Researcher: An arginine stands out on one strand of this site, a positive charge right beside a hydrophobic patch. The target is a PilZ domain-containing protein from an unclassified Candidatus Omnitrophota bacterium, and the binder is a nanobody.

Target: MRTPKRILDRRRSVRIEENLPFRIGHEDYETEARTLNISSHGALCVVDRDIPLMTQLKIGLSIPSGTPPRQKEHTIRLKGVVVRKEEDGVTGKFYIAVYFSNISPKDLKTLQDYVEHRPQP

Starting nanobody: QVQLVESGGGLVQAGDSLRLSCAASGRTSGNYLMGWFRQALGKEREFVAVINWSDGSTYYTDSVKGRFTISRDNAKNTVYLQMNSLKPEDTAVYYCARQADRGRMSPDIEELFPYWGQGTQVTVSS

In silico complex, binder last:
Amino acid sequence: MRTPKRILDRRRSVRIEENLPFRIGHEDYETEARTLNISSHGALCVVDRDIPLMTQLKIGLSIPSGTPPRQKEHTIRLKGVVVRKEEDGVTGKFYIAVYFSNISPKDLKTLQDYVEHRPQP
Amino acid sequence: QVQLVESGGGLVQAGDSLRLSCAASGRTSGNYLMGWFRQALGKEREFVAVINWSDGSTYYTDSVKGRFTISRDNAKNTVYLQMNSLKPEDTAVYYCARQADRGRMSPDIEELFPYWGQGTQVTVSS
Repeated sequence: MRTPKRILDRRRSVRIEENLPFRIGHEDYETEARTLNISSHGALCVVDRDIPLMTQLKIGLSIPSGTPPRQKEHTIRLKGVVVRKEEDGVTGKFYIAVYFSNISPKDLKTLQDYVEHRPQP
Repeated sequence: QVQLVESGGGLVQAGDSLRLSCAASGRTSGNYLMGWFRQALGKEREFVAVINWSDGSTYYTDSVKGRFTISRDNAKNTVYLQMNSLKPEDTAVYYCARQADRGRMSPDIEELFPYWGQGTQVTVSS
């Protein structure tokens, strides 16, 4: 059997462990979640709600900008889709992987710059 | 090991239809997403459509809703993308992708979808 190799020039993606608040909206409700890690293409998040796979979420992601004491928040609005879910049966919380399926080029650049500027531990 | 083989790409005119196929080899059955991404020249790879292999539910990116239809044939381990009313903006390399049965919880699409085909070019001229 042959297994063809595939080379993608995207292997430089940066992922950071960051506990960022973000608001998610679906249908008539909004709730807050927190990231466990994030890249320019998606986030791993913890939520208190059972959100089905393939649910499209409206997301407001808050990114700090500047340095103290002038630190401000920028809110990036985007859409994402739940592409993986695991339940923690002990705590009742859910871990979701969200792929960012719609983000403006300007906001994507902002997110990329933020993620790439933060060192990993 | 899972291998994915796409077919059905080509050069067409705006308004035409194409049907892409992706056959998966290997003896994996399970609960995973499988579907299509695309990458236009100079742009980031974007999600197009996926199907949940266990229950058949589907999801489409906004720009293709109503024009593209994803379907599956469980017996052949094959997914199809019917693309109708094609526009020049649909020009891209289309990639078939599949999750692992026991995948990683990660924000990275390459870790979420570890199996990819080589891609098939779709070119839509006006």

Modeller: That arginine is the target's Arg84, numbering sequentially along each chain rather than by an antibody scheme. All structures and effects here are predicted by a model, with no binding measurements behind them. Each mutant is compared with the template, the best design so far.

Researcher: What about aspartate in place of Glu110 in CDR3? The glutamate grazes the target's Leu8 and Arg11.

Modeller: The mutant scores about level with the template, which stays. Aspartate finds no steady contact, but there is apparently little to lose.

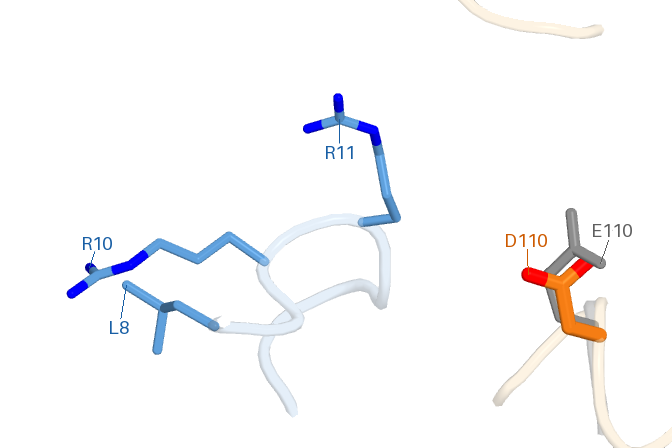
Aspartate in place of Glu110 near target Leu8 and Arg11, with the old side chain gray, the new one orange and the target's residues blue. These views use one predicted model apiece and draw its polar contacts as dashes; the text goes by what most predictions agree on, which may be fewer bonds.

Researcher: Take tryptophan in place of Leu33, serine in place of Gly103 and tyrosine in place of Ser106. The CDR1 leucine rests on target Met54 and Val83. In CDR3, the glycine brushes target Arg84 and Glu86, and the serine hydrogen-bonds to target Arg15.

Modeller: This mutant scores far below the template, and the model cannot place it reliably. Two large aromatics may crowd the interface, though no single mutation can be blamed.

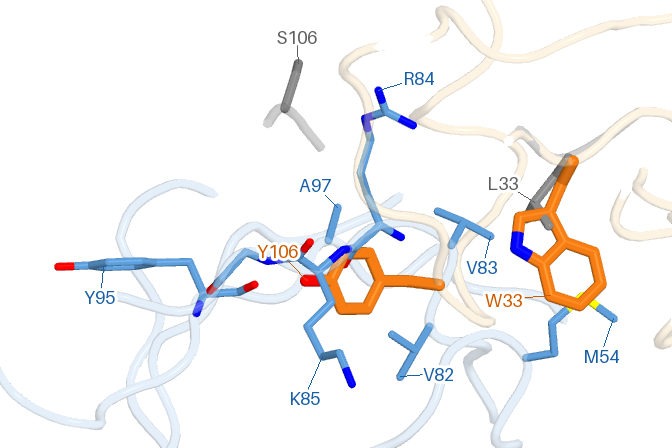
Tyrosine in place of Ser106 and tryptophan in place of Leu33, overlaid on the template's pose near target Met54, Val83 and Arg84.

Researcher: And valine in place of Tyr59 in CDR2? The tyrosine lies against target Met54, Gln56 and Val81, and hydrogen-bonds to that glutamine.

Modeller: Valine comes out ahead in the prediction and enters the template. It touches the same three residues without the hydrogen bond, so a compact hydrophobic group seems to suit this patch better than a long aromatic one.

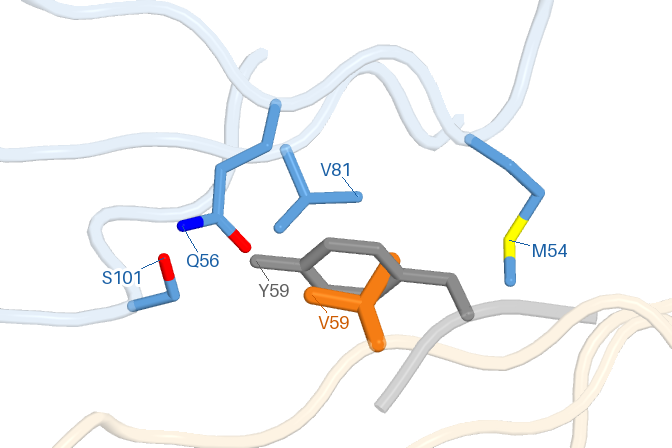
Valine in place of Tyr59, beside target Met54, Gln56 and Val81.

Researcher: What of glycine in place of Arg104 with lysine in place of Ile109, both in CDR3? The arginine skims target Arg84, and the isoleucine leans on target Tyr99.

Modeller: The pair is superior by the score, and both are carried forward. Gly104 makes a backbone hydrogen bond to target Arg84, while Lys109 keeps target Tyr99 and adds His41. Some contacts with target Arg15 lapse, including a salt bridge from the binder's Glu111. Removing a positive charge beside Arg84 plausibly helps, but the two mutations share the credit.

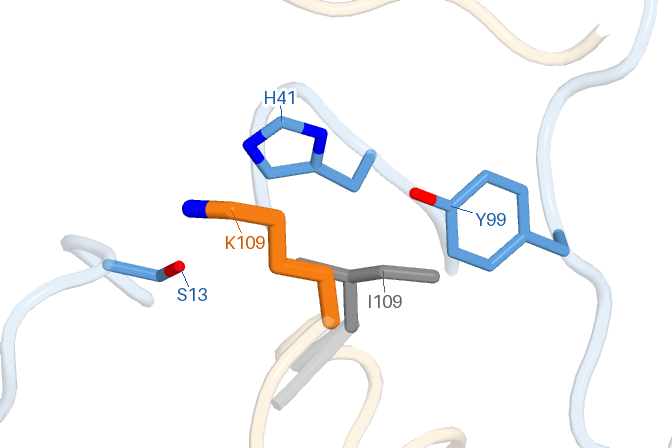
Lysine in place of Ile109, with target Ser13, His41 and Tyr99.

Researcher: Consider threonine in place of Val50, leucine in place of Val59 and histidine in place of Arg102. Both valines touch target Met54, with Val59 also reaching Gln56 and Val81. The arginine only brushes target Arg84.

Modeller: By the model, this mutant is much less likely to bind, and it has no dependable pose. A hydroxyl and a longer side chain could both disturb the hydrophobic fit around target Met54, though the histidine may contribute too.

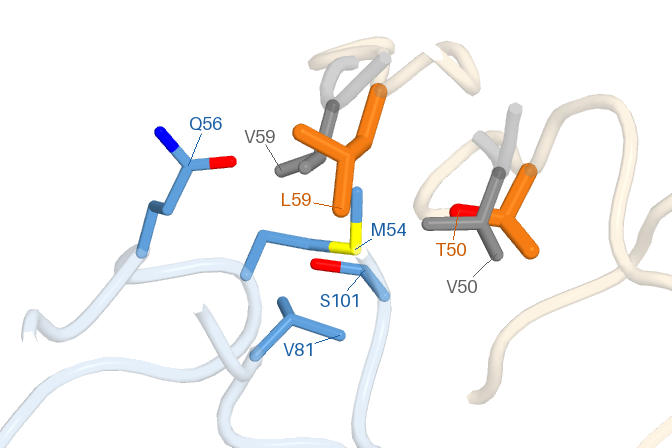
Leucine in place of Val59 and threonine in place of Val50, near target Met54, Gln56 and Val81.

Researcher: How about serine in place of Leu112, a CDR3 residue that sits on target Val83?

Modeller: That is expected to hurt badly. The nanobody shifts, and serine only grazes target Val83, Arg84, Ala97 and Tyr99. A small polar group probably cannot cover this largely hydrophobic surface as leucine does.

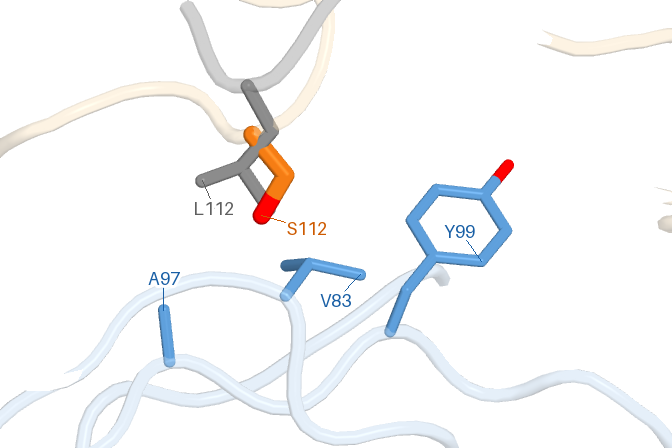
Serine in place of Leu112, facing target Val83, Ala97 and Tyr99.

Researcher: Suppose we have arginine in place of Asn52, alanine in place of Pro107 and threonine in place of Asp108. The CDR2 asparagine touches target Met54. The proline nestles against target Asn37, Ile38, Gly42 and Ala43, its backbone bonded to Ser39. The aspartate forms a salt bridge with target Arg15.

Modeller: This mutant scores above the template and replaces it. Arg52 spans target Leu53 and Met54, and Thr108 rests against target Ser13 and Arg15. The backbone of Ala107 hydrogen-bonds to target Asn37, Ser39 and Gly42. Alanine has the amide hydrogen that proline lacks, which may let the loop pair more fully, but its effect is not isolated.

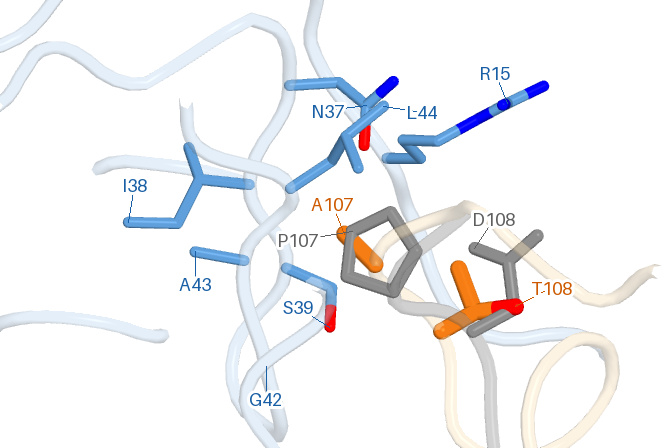
Alanine in place of Pro107 and threonine in place of Asp108, with target Arg15, Asn37, Ser39 and Gly42.

Researcher: What happens with glutamate in place of Ala100 in CDR3? The alanine's backbone hydrogen-bonds to target Arg84.

Modeller: It falls far behind in the prediction. The backbone bond disappears, and glutamate holds no steady contact despite the opposite charge nearby. Perhaps the loop cannot accommodate a long, charged side chain while keeping its backbone in position.

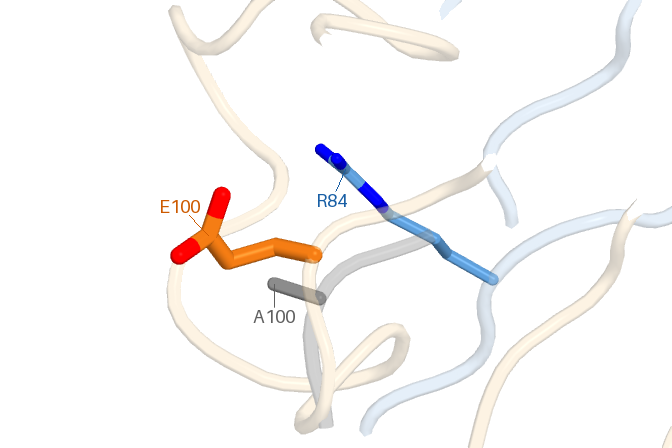
Glutamate in place of Ala100, near target Arg84.

Researcher: Take aspartate in place of Arg52, phenylalanine in place of Ala107 and valine in place of Leu112. The arginine covers target Leu53 and Met54, the alanine bonds to target Asn37, Ser39 and Gly42, and the leucine now touches target Val83 and Tyr99.

Modeller: The mutant is far inferior by the score. The pose moves, and Phe107 lands among target Leu44, Arg84 and Tyr95. Asp52 keeps only target Met54, Val112 keeps only target Val83, and the binder's Ala100 and Gly103 lose their backbone bonds to Arg84. The ring may be too big for alanine's niche, although the other mutations also shed contacts.

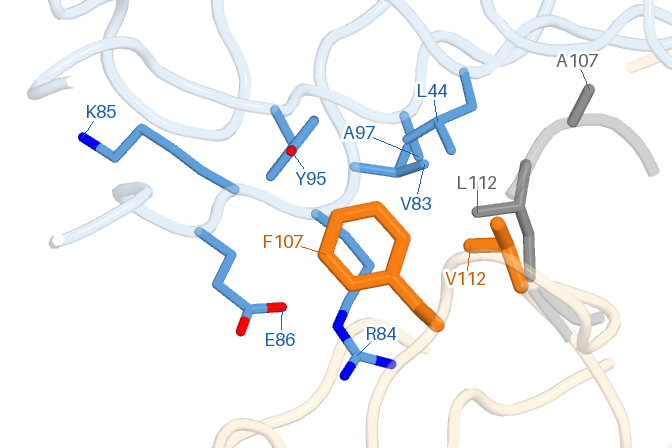
Phenylalanine in place of Ala107 and valine in place of Leu112, with the old binder overlaid on the new pose near target Leu44, Val83, Arg84 and Tyr95.

Researcher: And aspartate in place of Arg102, asparagine in place of Thr108 and methionine in place of Leu112? The arginine skims target Arg84, the threonine meets target Ser13 and Arg15, and the leucine covers target Val83 and Tyr99.

Modeller: The prediction is essentially unchanged, so the template stays. Asp102 remains peripheral, Asn108 hydrogen-bonds to target Ser13 and Arg15, and Met112 keeps leucine's partners while adding target Ala97. The binder's Ala107 and Lys109 each lose a hydrogen bond, so gains and losses may cancel.

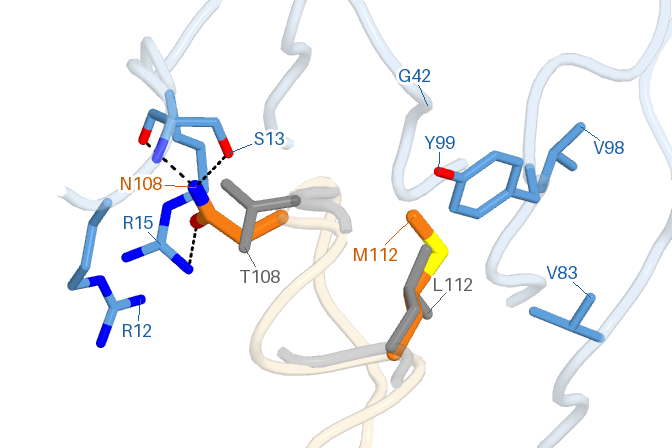
Methionine in place of Leu112 and asparagine in place of Thr108, with target Ser13, Arg15, Val83 and Tyr99.

Researcher: What about glutamine in place of Asn31, a CDR1 residue with no lasting target contact?

Modeller: It scores much the same and is not kept. Glutamine finds no partner either, as might be expected of a similar side chain outside the interface.

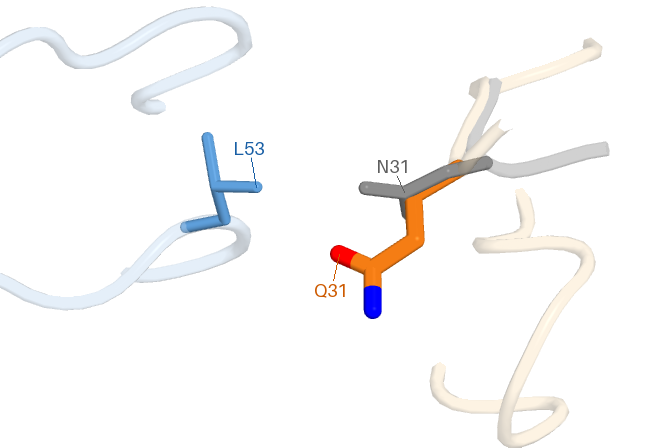
Glutamine in place of Asn31, with target Leu53.

Researcher: Consider phenylalanine in place of Ser57, aspartate in place of Glu110 and tryptophan in place of Phe113. The CDR2 serine grazes target Met54. The glutamate now touches target Arg12 and hydrogen-bonds to Ser13, and the CDR3 phenylalanine meets target Tyr99.

Modeller: Together they are expected to hurt severely, and no convincing pose emerges. The bulkier rings may not fit. Aspartate was neutral earlier, but Glu110 has since gained contacts, so shortening it could now matter too.

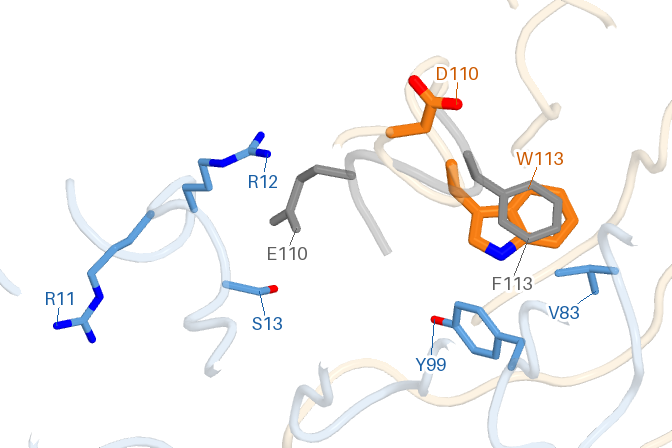
Aspartate in place of Glu110 and tryptophan in place of Phe113, overlaid on the template's pose near target Arg12, Ser13 and Tyr99.

Researcher: How does glycine in place of Leu33 fare with methionine in place of Ala107? The leucine rests on target Met54 and Val83, and the alanine tucks against target Asn37, Ile38 and Ala43.

Modeller: The mutant comes out far behind, with its predicted placement uncertain. Glycine removes hydrophobic cover, while methionine may overfill a tight spot. Either could be responsible.

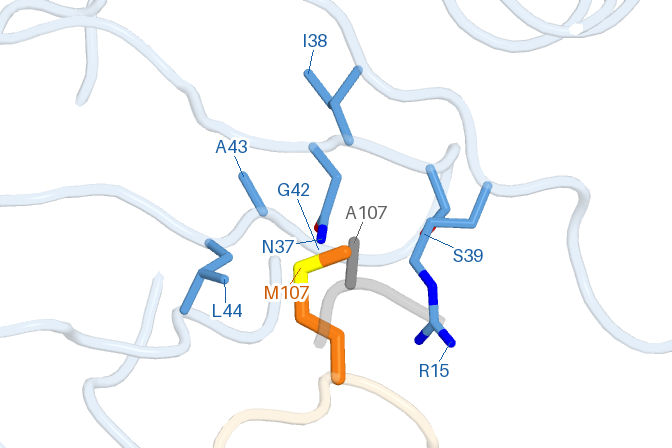
Methionine in place of Ala107, among target Asn37, Ile38, Gly42 and Ala43.

Researcher: And aspartate in place of Gln99 in CDR3? The glutamine hydrogen-bonds to the backbone of target Val83 and lies along Arg84.

Modeller: The model makes this mutant far less likely to bind. Aspartate forms a salt bridge with target Arg84, but the bond to Val83 is gone, the pose shifts and several framework contacts break. Glutamine's reach and hydrogen-donating amide seem worth more here than a charge pair.

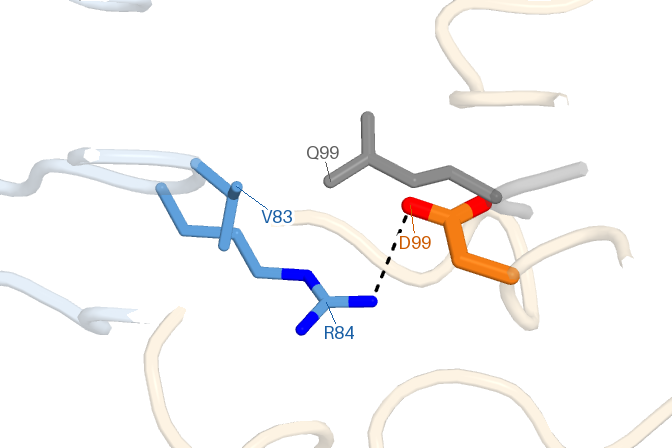
Aspartate in place of Gln99, beside target Val83 and Arg84.

Researcher: Suppose we have leucine in place of Thr108 and asparagine in place of Leu112. The threonine touches target Ser13 and Arg15, and the leucine touches target Val83 and Tyr99.

Modeller: That scores far below the template, without a trustworthy pose. It puts a hydrophobic group by polar partners and a polar group by hydrophobic ones. The earlier serine makes position 112 a suspect, though not a proven cause.

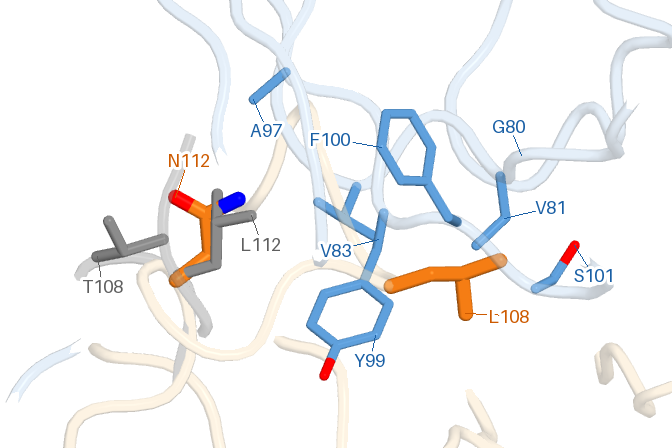
Leucine in place of Thr108 and asparagine in place of Leu112, overlaid on the template's pose near target Val83, Ala97 and Tyr99.

Researcher: What of histidine in place of Arg52, threonine in place of Ser57 and aspartate in place of Ser106? The arginine spans target Leu53 and Met54, Ser57 brushes that methionine, and Ser106 hydrogen-bonds to target Arg15.

Modeller: By the score it is greatly inferior, and the model settles on no clear arrangement. That leaves no contacts to explain the drop.

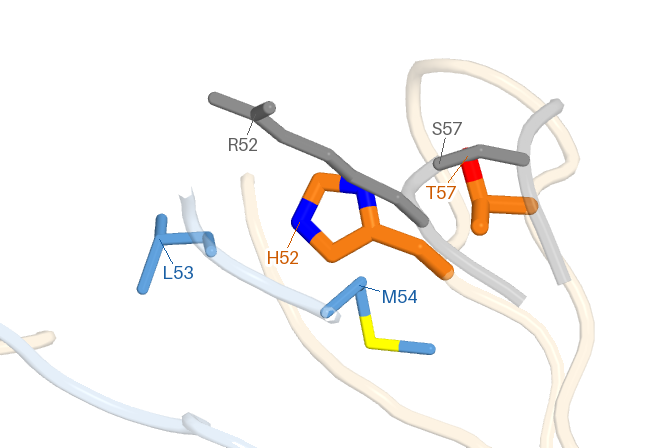
Histidine in place of Arg52 and threonine in place of Ser57, near target Leu53 and Met54.

Researcher: Take tyrosine in place of Ser57, leucine in place of Val59 and aspartate in place of Glu111. The serine grazes target Met54, the valine meets target Met54, Gln56 and Val81, and the glutamate again pairs with target Arg15.

Modeller: The prediction puts this mutant far behind. Tyr57 has no steady partner, Leu59 retains only target Met54, and the binder's Arg52 loses its packing. Asp111 pairs with target Arg12 instead and makes a backbone bond to Arg84. Extra bulk may unseat CDR2, though the change in CDR3 could also count.

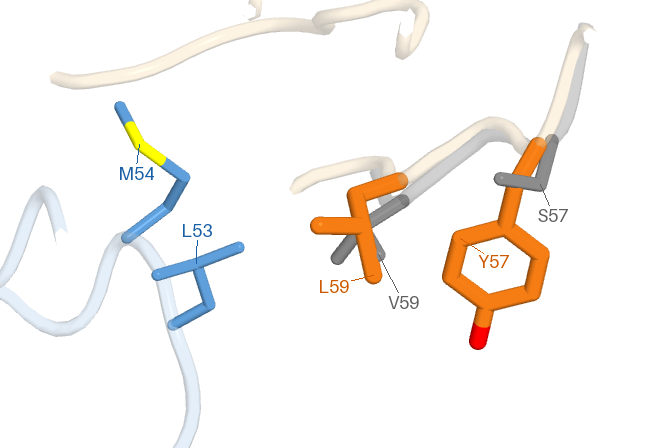
Leucine in place of Val59 and tyrosine in place of Ser57, with the old binder overlaid on the new pose near target Leu53 and Met54.

Researcher: And glycine in place of Ala100, whose backbone bonds to target Arg84?

Modeller: It scores about even, and the template stands. Glycine preserves the bond that glutamate lost, suggesting that this position works through its backbone and suits a small residue.

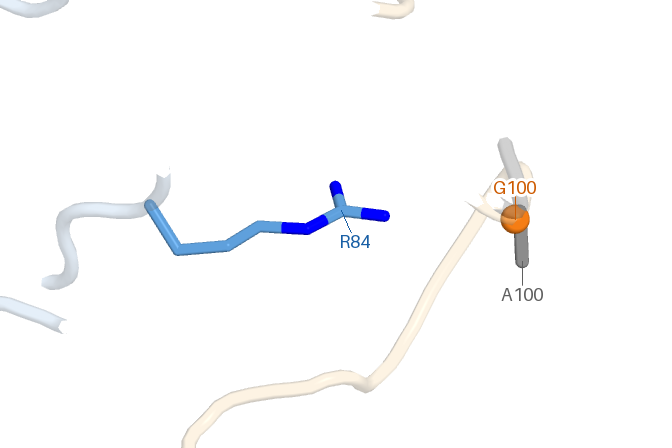
Glycine in place of Ala100, beside target Arg84.

Researcher: Which design is best overall?

Modeller: The template carrying Arg52, Val59, Gly104, Ala107, Thr108 and Lys109. It scores far above the starting nanobody, and its interface is predicted with confidence.

Final nanobody: QVQLVESGGGLVQAGDSLRLSCAASGRTSGNYLMGWFRQALGKEREFVAVIRWSDGSTVYTDSVKGRFTISRDNAKNTVYLQMNSLKPEDTAVYYCARQADRGGMSATKEELFPYWGQGTQVTVSS

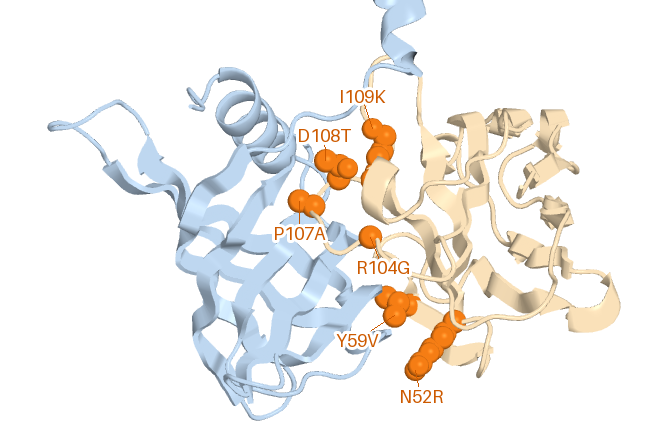
The final complex, with the target pale blue, the binder pale orange and the side chains that differ from the start as orange spheres.

Researcher: So what does this target want from a binder?

Modeller: The predictions favor moderately sized hydrophobic side chains over its Met54, Val81, Val83 and Tyr99. The binder supplies Leu33, Val50, a compact Val59 and leucine, or perhaps methionine, at 112, supported by Phe37, Phe47 and Phe113.

They also favor a CDR3 whose backbone gets close to the target. Small residues at 100 and 103 bond to target Arg84, Ala107 bonds to the stretch from target Asn37 to Gly42, and Gln99 reaches the backbone of target Val83. The binder's Met105 packs alongside target Leu44 and Tyr95, while Ser106, Thr108, Glu110 and Glu111 offer polar partners to the target's arginine-rich loop around Ser13 and Arg15.

The model disfavors a small polar residue at binder position 112 and, despite the nearby Arg84, aspartate at 99 or glutamate at 100. Bulky residues at 57 and 107, or leucine at 59, also look risky, although that evidence comes only from combined mutations.